Client: How does a binder grip a patch that offers mostly greasy side chains and a few backbone groups for hydrogen bonding? My target is a thioredoxin from Oscillospiraceae, and my binder is a nanobody, numbered sequentially along its chain.

Target: MIVNLDKNSFKTAIQSEKPILVDFWASWCAPCMMQGEILHQLDEKYPDLQIGKVNVDENRELAMQFRVDSIPTMILFKNNKPLELLIGLRPTDALLELFKKHGASV

Starting nanobody: DVQLVESGGGLVQPGGSLRLSCAASESIFRGNIMAWYRQGPGEQRELVAVISSEGGTYYADSVKGRFTISRDNAKNMVYLLMSNLRPEDTAVYYCNRDNREPWGQGTQVTVSS

The two are predicted to dock like this:
């Protein structure tokens, strides 16, 4: 499931006992749009995987808090802890491996 | 040292077609995502279409189904085939790898009867 996050829903989402992948993006960012397509395809095949999207132009404080200084950047969270940091465009199989590593059923 | 050159713009009637070309230096082009952006009068520059080095594509909703991005990796060229053009497509069109310097001069597309 893919959800758009703001600072309030982000706090709730990252508390999940299941891993959630949070994608920091902007509409002007070409590789972010490609990453978004990859995330949609992943969600269609594995709808139980948790994916959050944070638009950095609308959520500058979150981007600053997590030192997101280039996009796309994805951070995998579980139990309120950042577990993986991905900078740049990543293919489906790389994302699946990280979900498996942290206990998702794929 | 010219790094990005857009061409192929012009004046066209609504419903018409144009093919834009972008010549990029190898350092900008090789192995990188390439994209087309556009900037209409008084507007911010917006992303139009993206193509990966492997040929995967993305299109903004406003142009999906009407525009086709392609690339020739041997010639370091990116293309944008624009079909069924509308007045709201009027803009200066730029190619770029990811919204970064350097920018070319762009090529003007004007859709008007």
């Amino acid at each position: 499931m893919i959800v758009n996050l703001d600072k309030n829903s982000f706090k709730t989402a990252i508390q999940s006992e299941k891993p959630i992948l949070v994608d920091f993006w902007a509409s002007w960012c070409a590789p972010c749009m490609m990453q978004g397509e990859i995330l949609h395809q992943l969600d269609e095949k594995y709808p139980d995987l948790q994916i959050g999207k944070v638009n950095v132009d609308e959520n500058r404080e979150l981007a600053m808090q997590f030192r997101v200084d280039s996009i796309p950047t994805m951070i995998l969270f579980k139990n309120n802890k950042p577990l993986e940091l991905l900078i740049g465009l990543r293919p489906t199989d790389a994302l699946l491996e990280l979900f498996k590593k942290h206990g998702a059923s794929v | 040292d010219v790094q990005l050159v857009e061409s192929g713009g012009g004046l066209v009637q609504p419903g018409g077609s144009l093919r834009l070309s972008c010549a990029a230096s190898e350092s900008i082009f090789r192995g990188n995502i390439m994209a087309w952006y556009r900037q209409g009068p008084g507007e911010q520059r917006e992303l139009v279409a993206v193509i990966s080095s492997e040929g995967g594509t993305y299109y903004a909703d406003s142009v999906k189904g009407r525009f086709t991005i392609s690339r020739d990796n041997a010639k370091n060229m990116v293309y944008l085939l624009m079909s069924n053009l509308r007045p709201e497509d009027t803009a200066v069109y730029y190619c770029n790898r990811d919204n970064r310097e350097p920018w070319g001069q762009g090529t003007q597309v004007t859709v008007s009867s």

Consultant: The structures and outcomes here are computed, not measured, and real binding may differ. The site runs from the target's loop residue W28 into a helix bearing A30, P31, M33, M34 and E37. The binder's I33, L47, V50, Y58 and N99 rest against it, while its Y37 and D98 hydrogen-bond to the target backbone at W28 and A30.

Client: How is binding affected by Y to V at position 58?

Consultant: Positively, by prediction. In this CDR2 position, valine keeps tyrosine's contacts with the target's M33 and E37 and adds M34. The binder's V50, S52 and D98 also gain contacts, suggesting that the compact side chain lets the surfaces settle together. This candidate becomes the baseline.

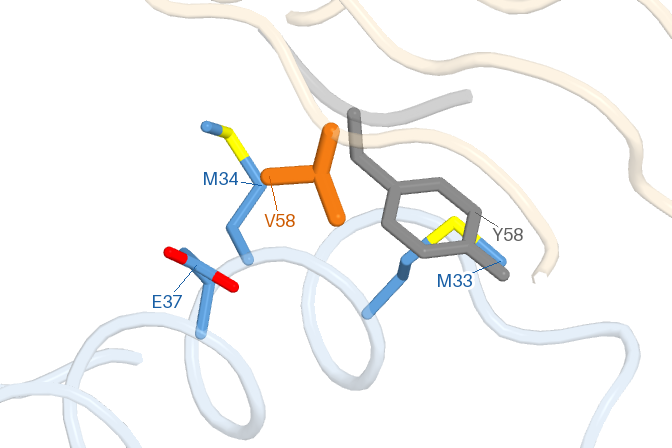
Y to V at position 58 beside target M33, M34 and E37, with the old side chain gray, the new one orange and the target's residues blue. Only one of the repeated predictions is pictured each time, with dashes for its possible hydrogen bonds; a bond that most other predictions lack is treated as absent in the text.

Client: Evaluate V to L at position 58.

Consultant: Predicted affinity falls sharply. Valine fits against the target's M33, M34 and E37, but leucine yields no reliable pose. The larger tyrosine does give one, so shape probably matters as well as size. We keep valine.

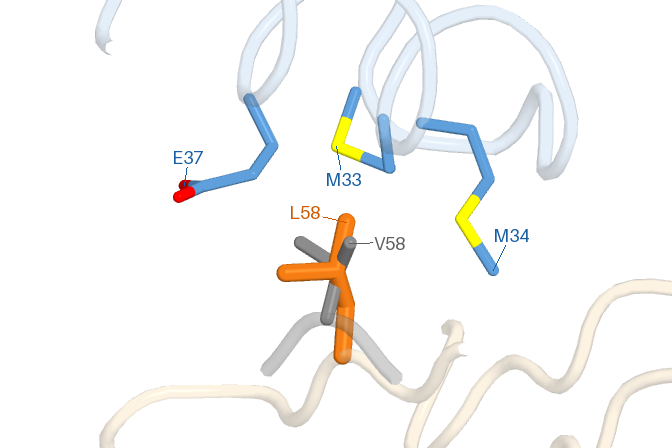
V to L at position 58, with target M33, M34 and E37.

Client: With S to F at position 52 and Y to V at position 59, does binding go down?

Consultant: Yes, steeply, in the prediction. In the baseline's CDR2, S52 lies against the target's M34 and Y59 grazes M33. This candidate has no convincing placement. The phenyl ring may crowd M34, but either substitution could be responsible, and neither stays.

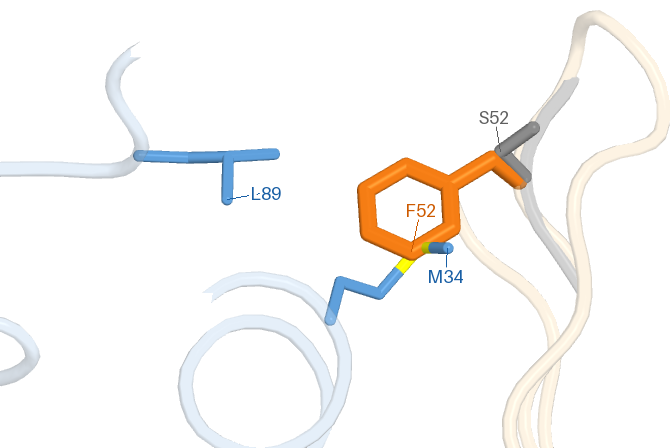
S to F at position 52, overlaid on the baseline pose near target M34 and L89.

Client: Where does S to W at position 52 alone stand against the baseline?

Consultant: Far behind in predicted binding. Serine's contact with the target's M34 gives way to an uncertain pose. An indole could suit methionine chemically, but probably lacks room here, so serine stays.

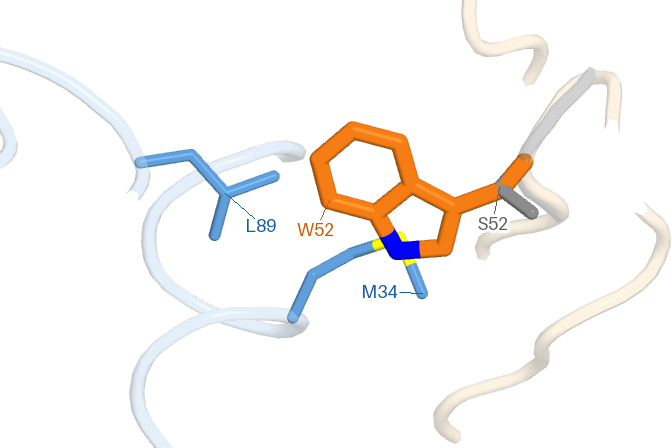
S to W at position 52, overlaid on the baseline pose near target M34 and L89.

Client: Explain what S to R at position 52 does together with R to K at position 97.

Consultant: The pair is expected to impair binding severely, and we drop it. The baseline's R97, in CDR3, only brushes the target's A30, while arginine at 52 would bring length and charge beside its nonpolar M34. No dependable pose emerges, and the two effects cannot be separated.

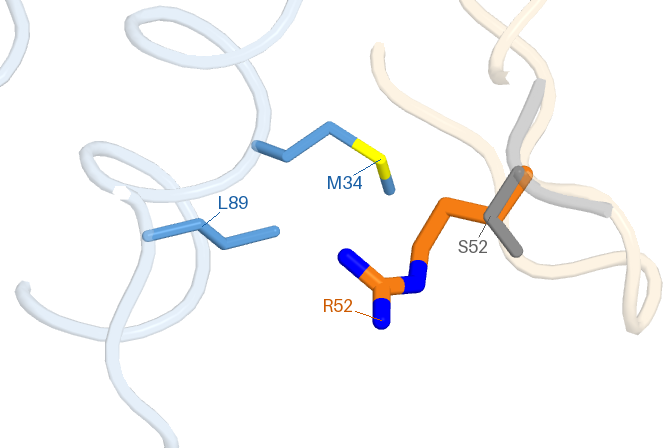
S to R at position 52, overlaid on the baseline pose near target M34 and L89.

Client: Before I order I to V at position 33, does it hurt binding?

Consultant: Yes, predicted binding suffers. This CDR1 isoleucine spans the target's P31 and M34, whereas valine meets A30 instead. The binder's S52 also loses M34, and its D98 stops packing against A30. Isoleucine's extra carbon seems to supply useful reach, so we retain it.

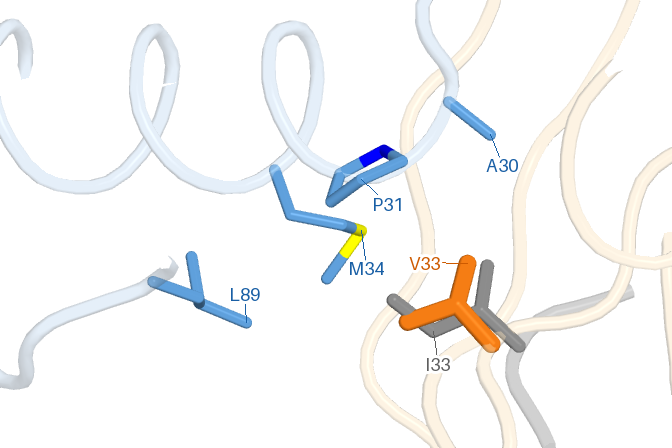
I to V at position 33, with target A30, P31, M34 and L89.

Client: How is binding affected by G to N at position 56 with D to Y at position 98?

Consultant: Very negatively, as modelled. The baseline's G56 in CDR2 hardly reaches the target's M34, but D98 in CDR3 bonds to the A30 backbone and nestles against A30 and P31. The candidate cannot be placed with confidence. Tyrosine may disrupt that close fit, though it isn't tested alone. Both are discarded.

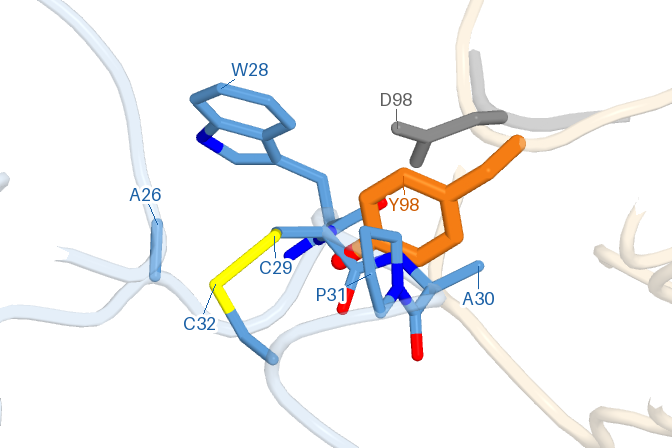
D to Y at position 98, overlaid on the baseline pose near target A26, W28, C29, A30, P31 and C32.

Client: Evaluate A to D at position 35.

Consultant: Computed affinity drops greatly. This CDR1 alanine just skims the target's A30, and aspartate leaves no trustworthy pose. Burying a larger, charged group beside a methyl is probably costly. Alanine stays.

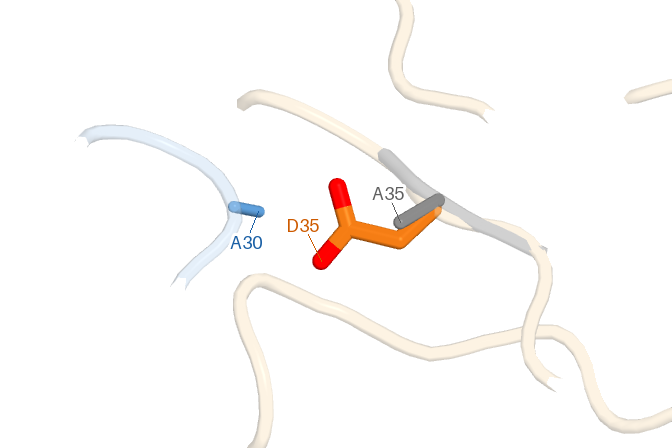
A to D at position 35, overlaid on the baseline pose near target A30.

Client: Does binding go down with A to L at position 35 and Y to K at position 59?

Consultant: Yes, it is predicted to fall a long way. The original residues only graze the target's A30 and M33, respectively, yet replacing them leaves the pose unresolved. Limited space at 35 would explain both leucine and aspartate, though lysine may contribute here. The baseline holds.

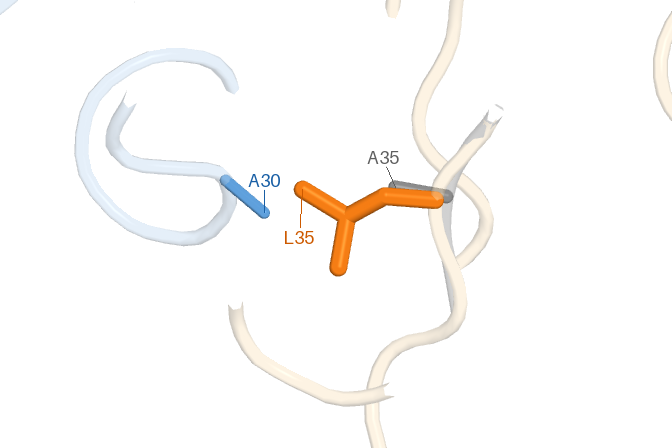
A to L at position 35, overlaid on the baseline pose near target A30.

Client: Where does V to I at position 50 with S to V at position 52 stand?

Consultant: Far behind the baseline, by prediction. V50 in CDR2 sits centrally, against the target's A30, M33 and M34, with S52 also on M34. Enlarging both may overfill this snug region, and no credible pose results. We take neither.

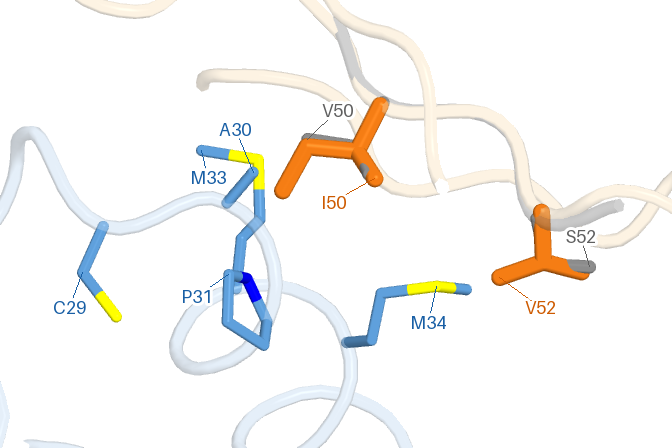
V to I at position 50 and S to V at position 52, overlaid on the baseline pose near target C29, A30, P31, M33 and M34.

Client: Explain what D to N at position 98 does with N to A at position 99.

Consultant: Together they enhance predicted binding. Asparagine preserves the hydrogen bond to the target's A30 backbone and the contact with P31, although it and the binder's L47 no longer pack against A30. Alanine still rests on the target's W28. Shedding charge and polarity may make this CDR3 stretch easier to bury, but the credit belongs to the pair. Both enter the baseline.

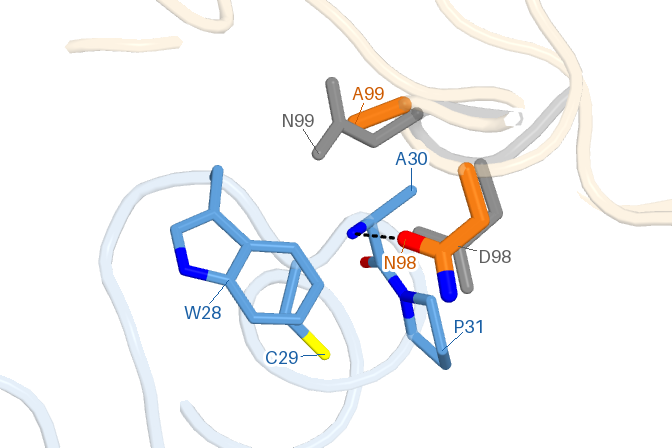
D to N at position 98 and N to A at position 99, with target W28, C29, A30 and P31.

Client: Before I order V to Y at position 58 with R to N at position 100, do they hurt binding?

Consultant: Yes, badly, in the prediction. Tyrosine keeps the target's M33 but gives up M34 and E37. The binder's V50 loses M33 and S52 loses M34, though L47 regains A30. Neither residue at 100 makes steady contact. That and the first candidate point toward tyrosine, without clearing asparagine. We keep the baseline.

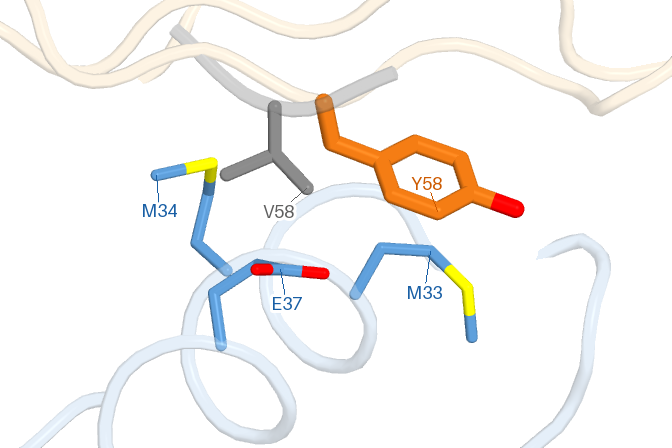
V to Y at position 58, with target M33, M34 and E37.

Client: How is binding affected by G to S at position 56 with Y to R at position 59?

Consultant: Positively, as computed. Before and after, position 56 only skirts the target's M34 and position 59 its M33, so the contacts don't explain the gain. Both substitutions join the baseline.

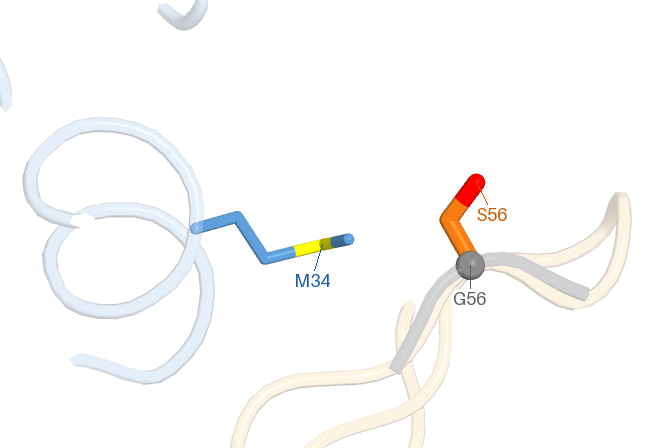
G to S at position 56, with target M34.

Client: Evaluate R to P at position 59 with A to G at position 99.

Consultant: Expected affinity decreases greatly. Proline grazes the target's M33 as arginine does, but glycine loses alanine's steady contact with W28. The missing methyl may matter, and either substitution could disturb the binder's backbone. Neither is kept.

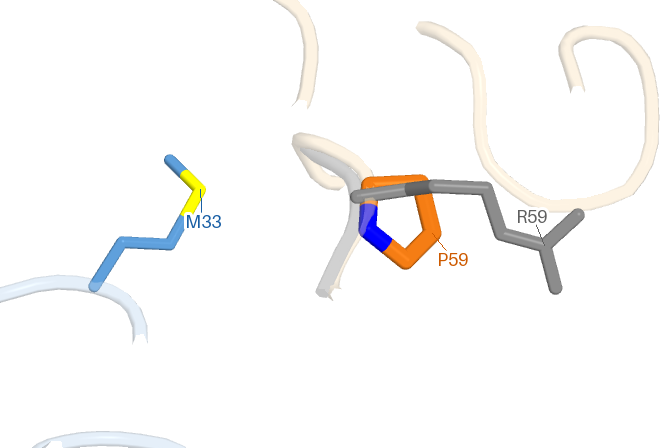
R to P at position 59, with target M33.

Client: Does binding go down after I to D at position 33?

Consultant: Yes, drastically, by prediction. Isoleucine covers the target's P31 and M34, while aspartate gives no reliable pose. Like valine it is shorter, and it also brings charge to a nonpolar surface, which probably deepens the loss. Isoleucine stays.

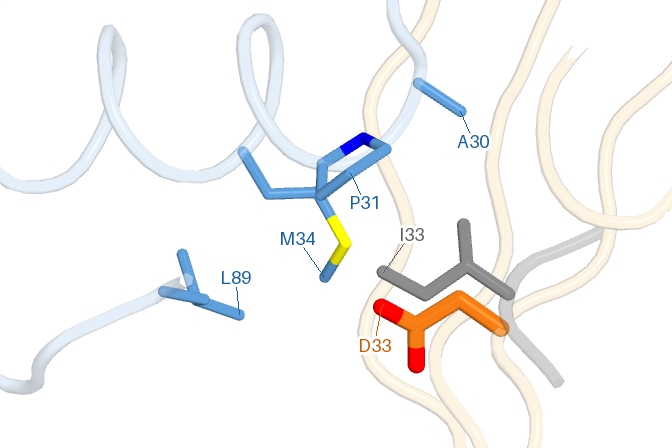
I to D at position 33, with target A30, P31, M34 and L89.

Client: Where does S to L at position 52 stand?

Consultant: Far behind the baseline in modelled binding. Leucine keeps the target's M34 and reaches its L89, and the binder's L47 regains A30. However, the binder's I33 and V50 both lose M34. The added bulk apparently costs its neighbors their fit, so serine remains.

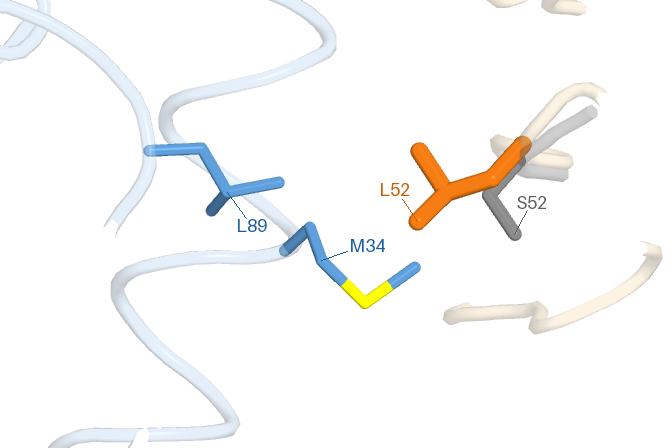
S to L at position 52, with target M34 and L89.

Client: Which design is best overall?

Consultant: The one carrying S56, V58, R59, N98 and A99. It is predicted to bind far better than the start, with a confidently modelled interface.

Final nanobody: DVQLVESGGGLVQPGGSLRLSCAASESIFRGNIMAWYRQGPGEQRELVAVISSEGSTVRADSVKGRFTISRDNAKNMVYLLMSNLRPEDTAVYYCNRNAREPWGQGTQVTVSS

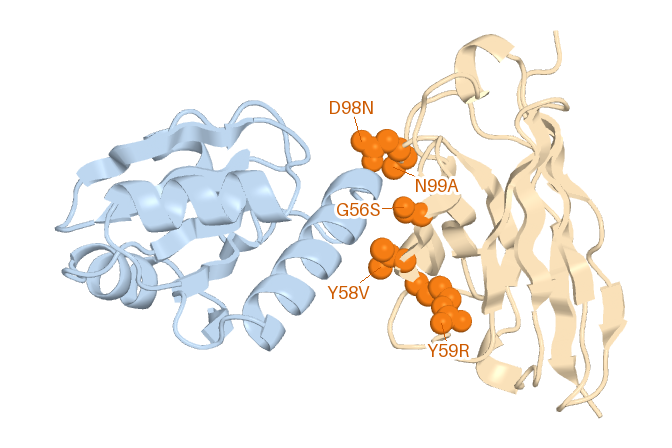
The final complex, with the target pale blue, the binder pale orange and side chains that differ from the start as orange spheres.

Client: What does this target want from a binder?

Consultant: The predictions favor closely fitted nonpolar side chains over the target's helix: binder I33 across P31 and M34, L47 on M33, V50 on A30, M33 and M34, and V58 on M33, M34 and E37. A small serine at 52 completes the cover of M34. The binder's Y37 and N98 supply hydrogen bonds to the target backbone, while Y37 and A99 lie against W28. N98 with A99, and S56 with R59, are supported only as pairs.

They disfavor shortening or charging binder position 33, leucine or tyrosine at 58, and larger residues at 35 or 52. Tyrosine at 98, isoleucine at 50, proline at 59 and glycine at 99 are suspect, though each appears only alongside another substitution. On this surface, preserving the shared fit around the methionines appears to matter more than adding hydrophobic bulk.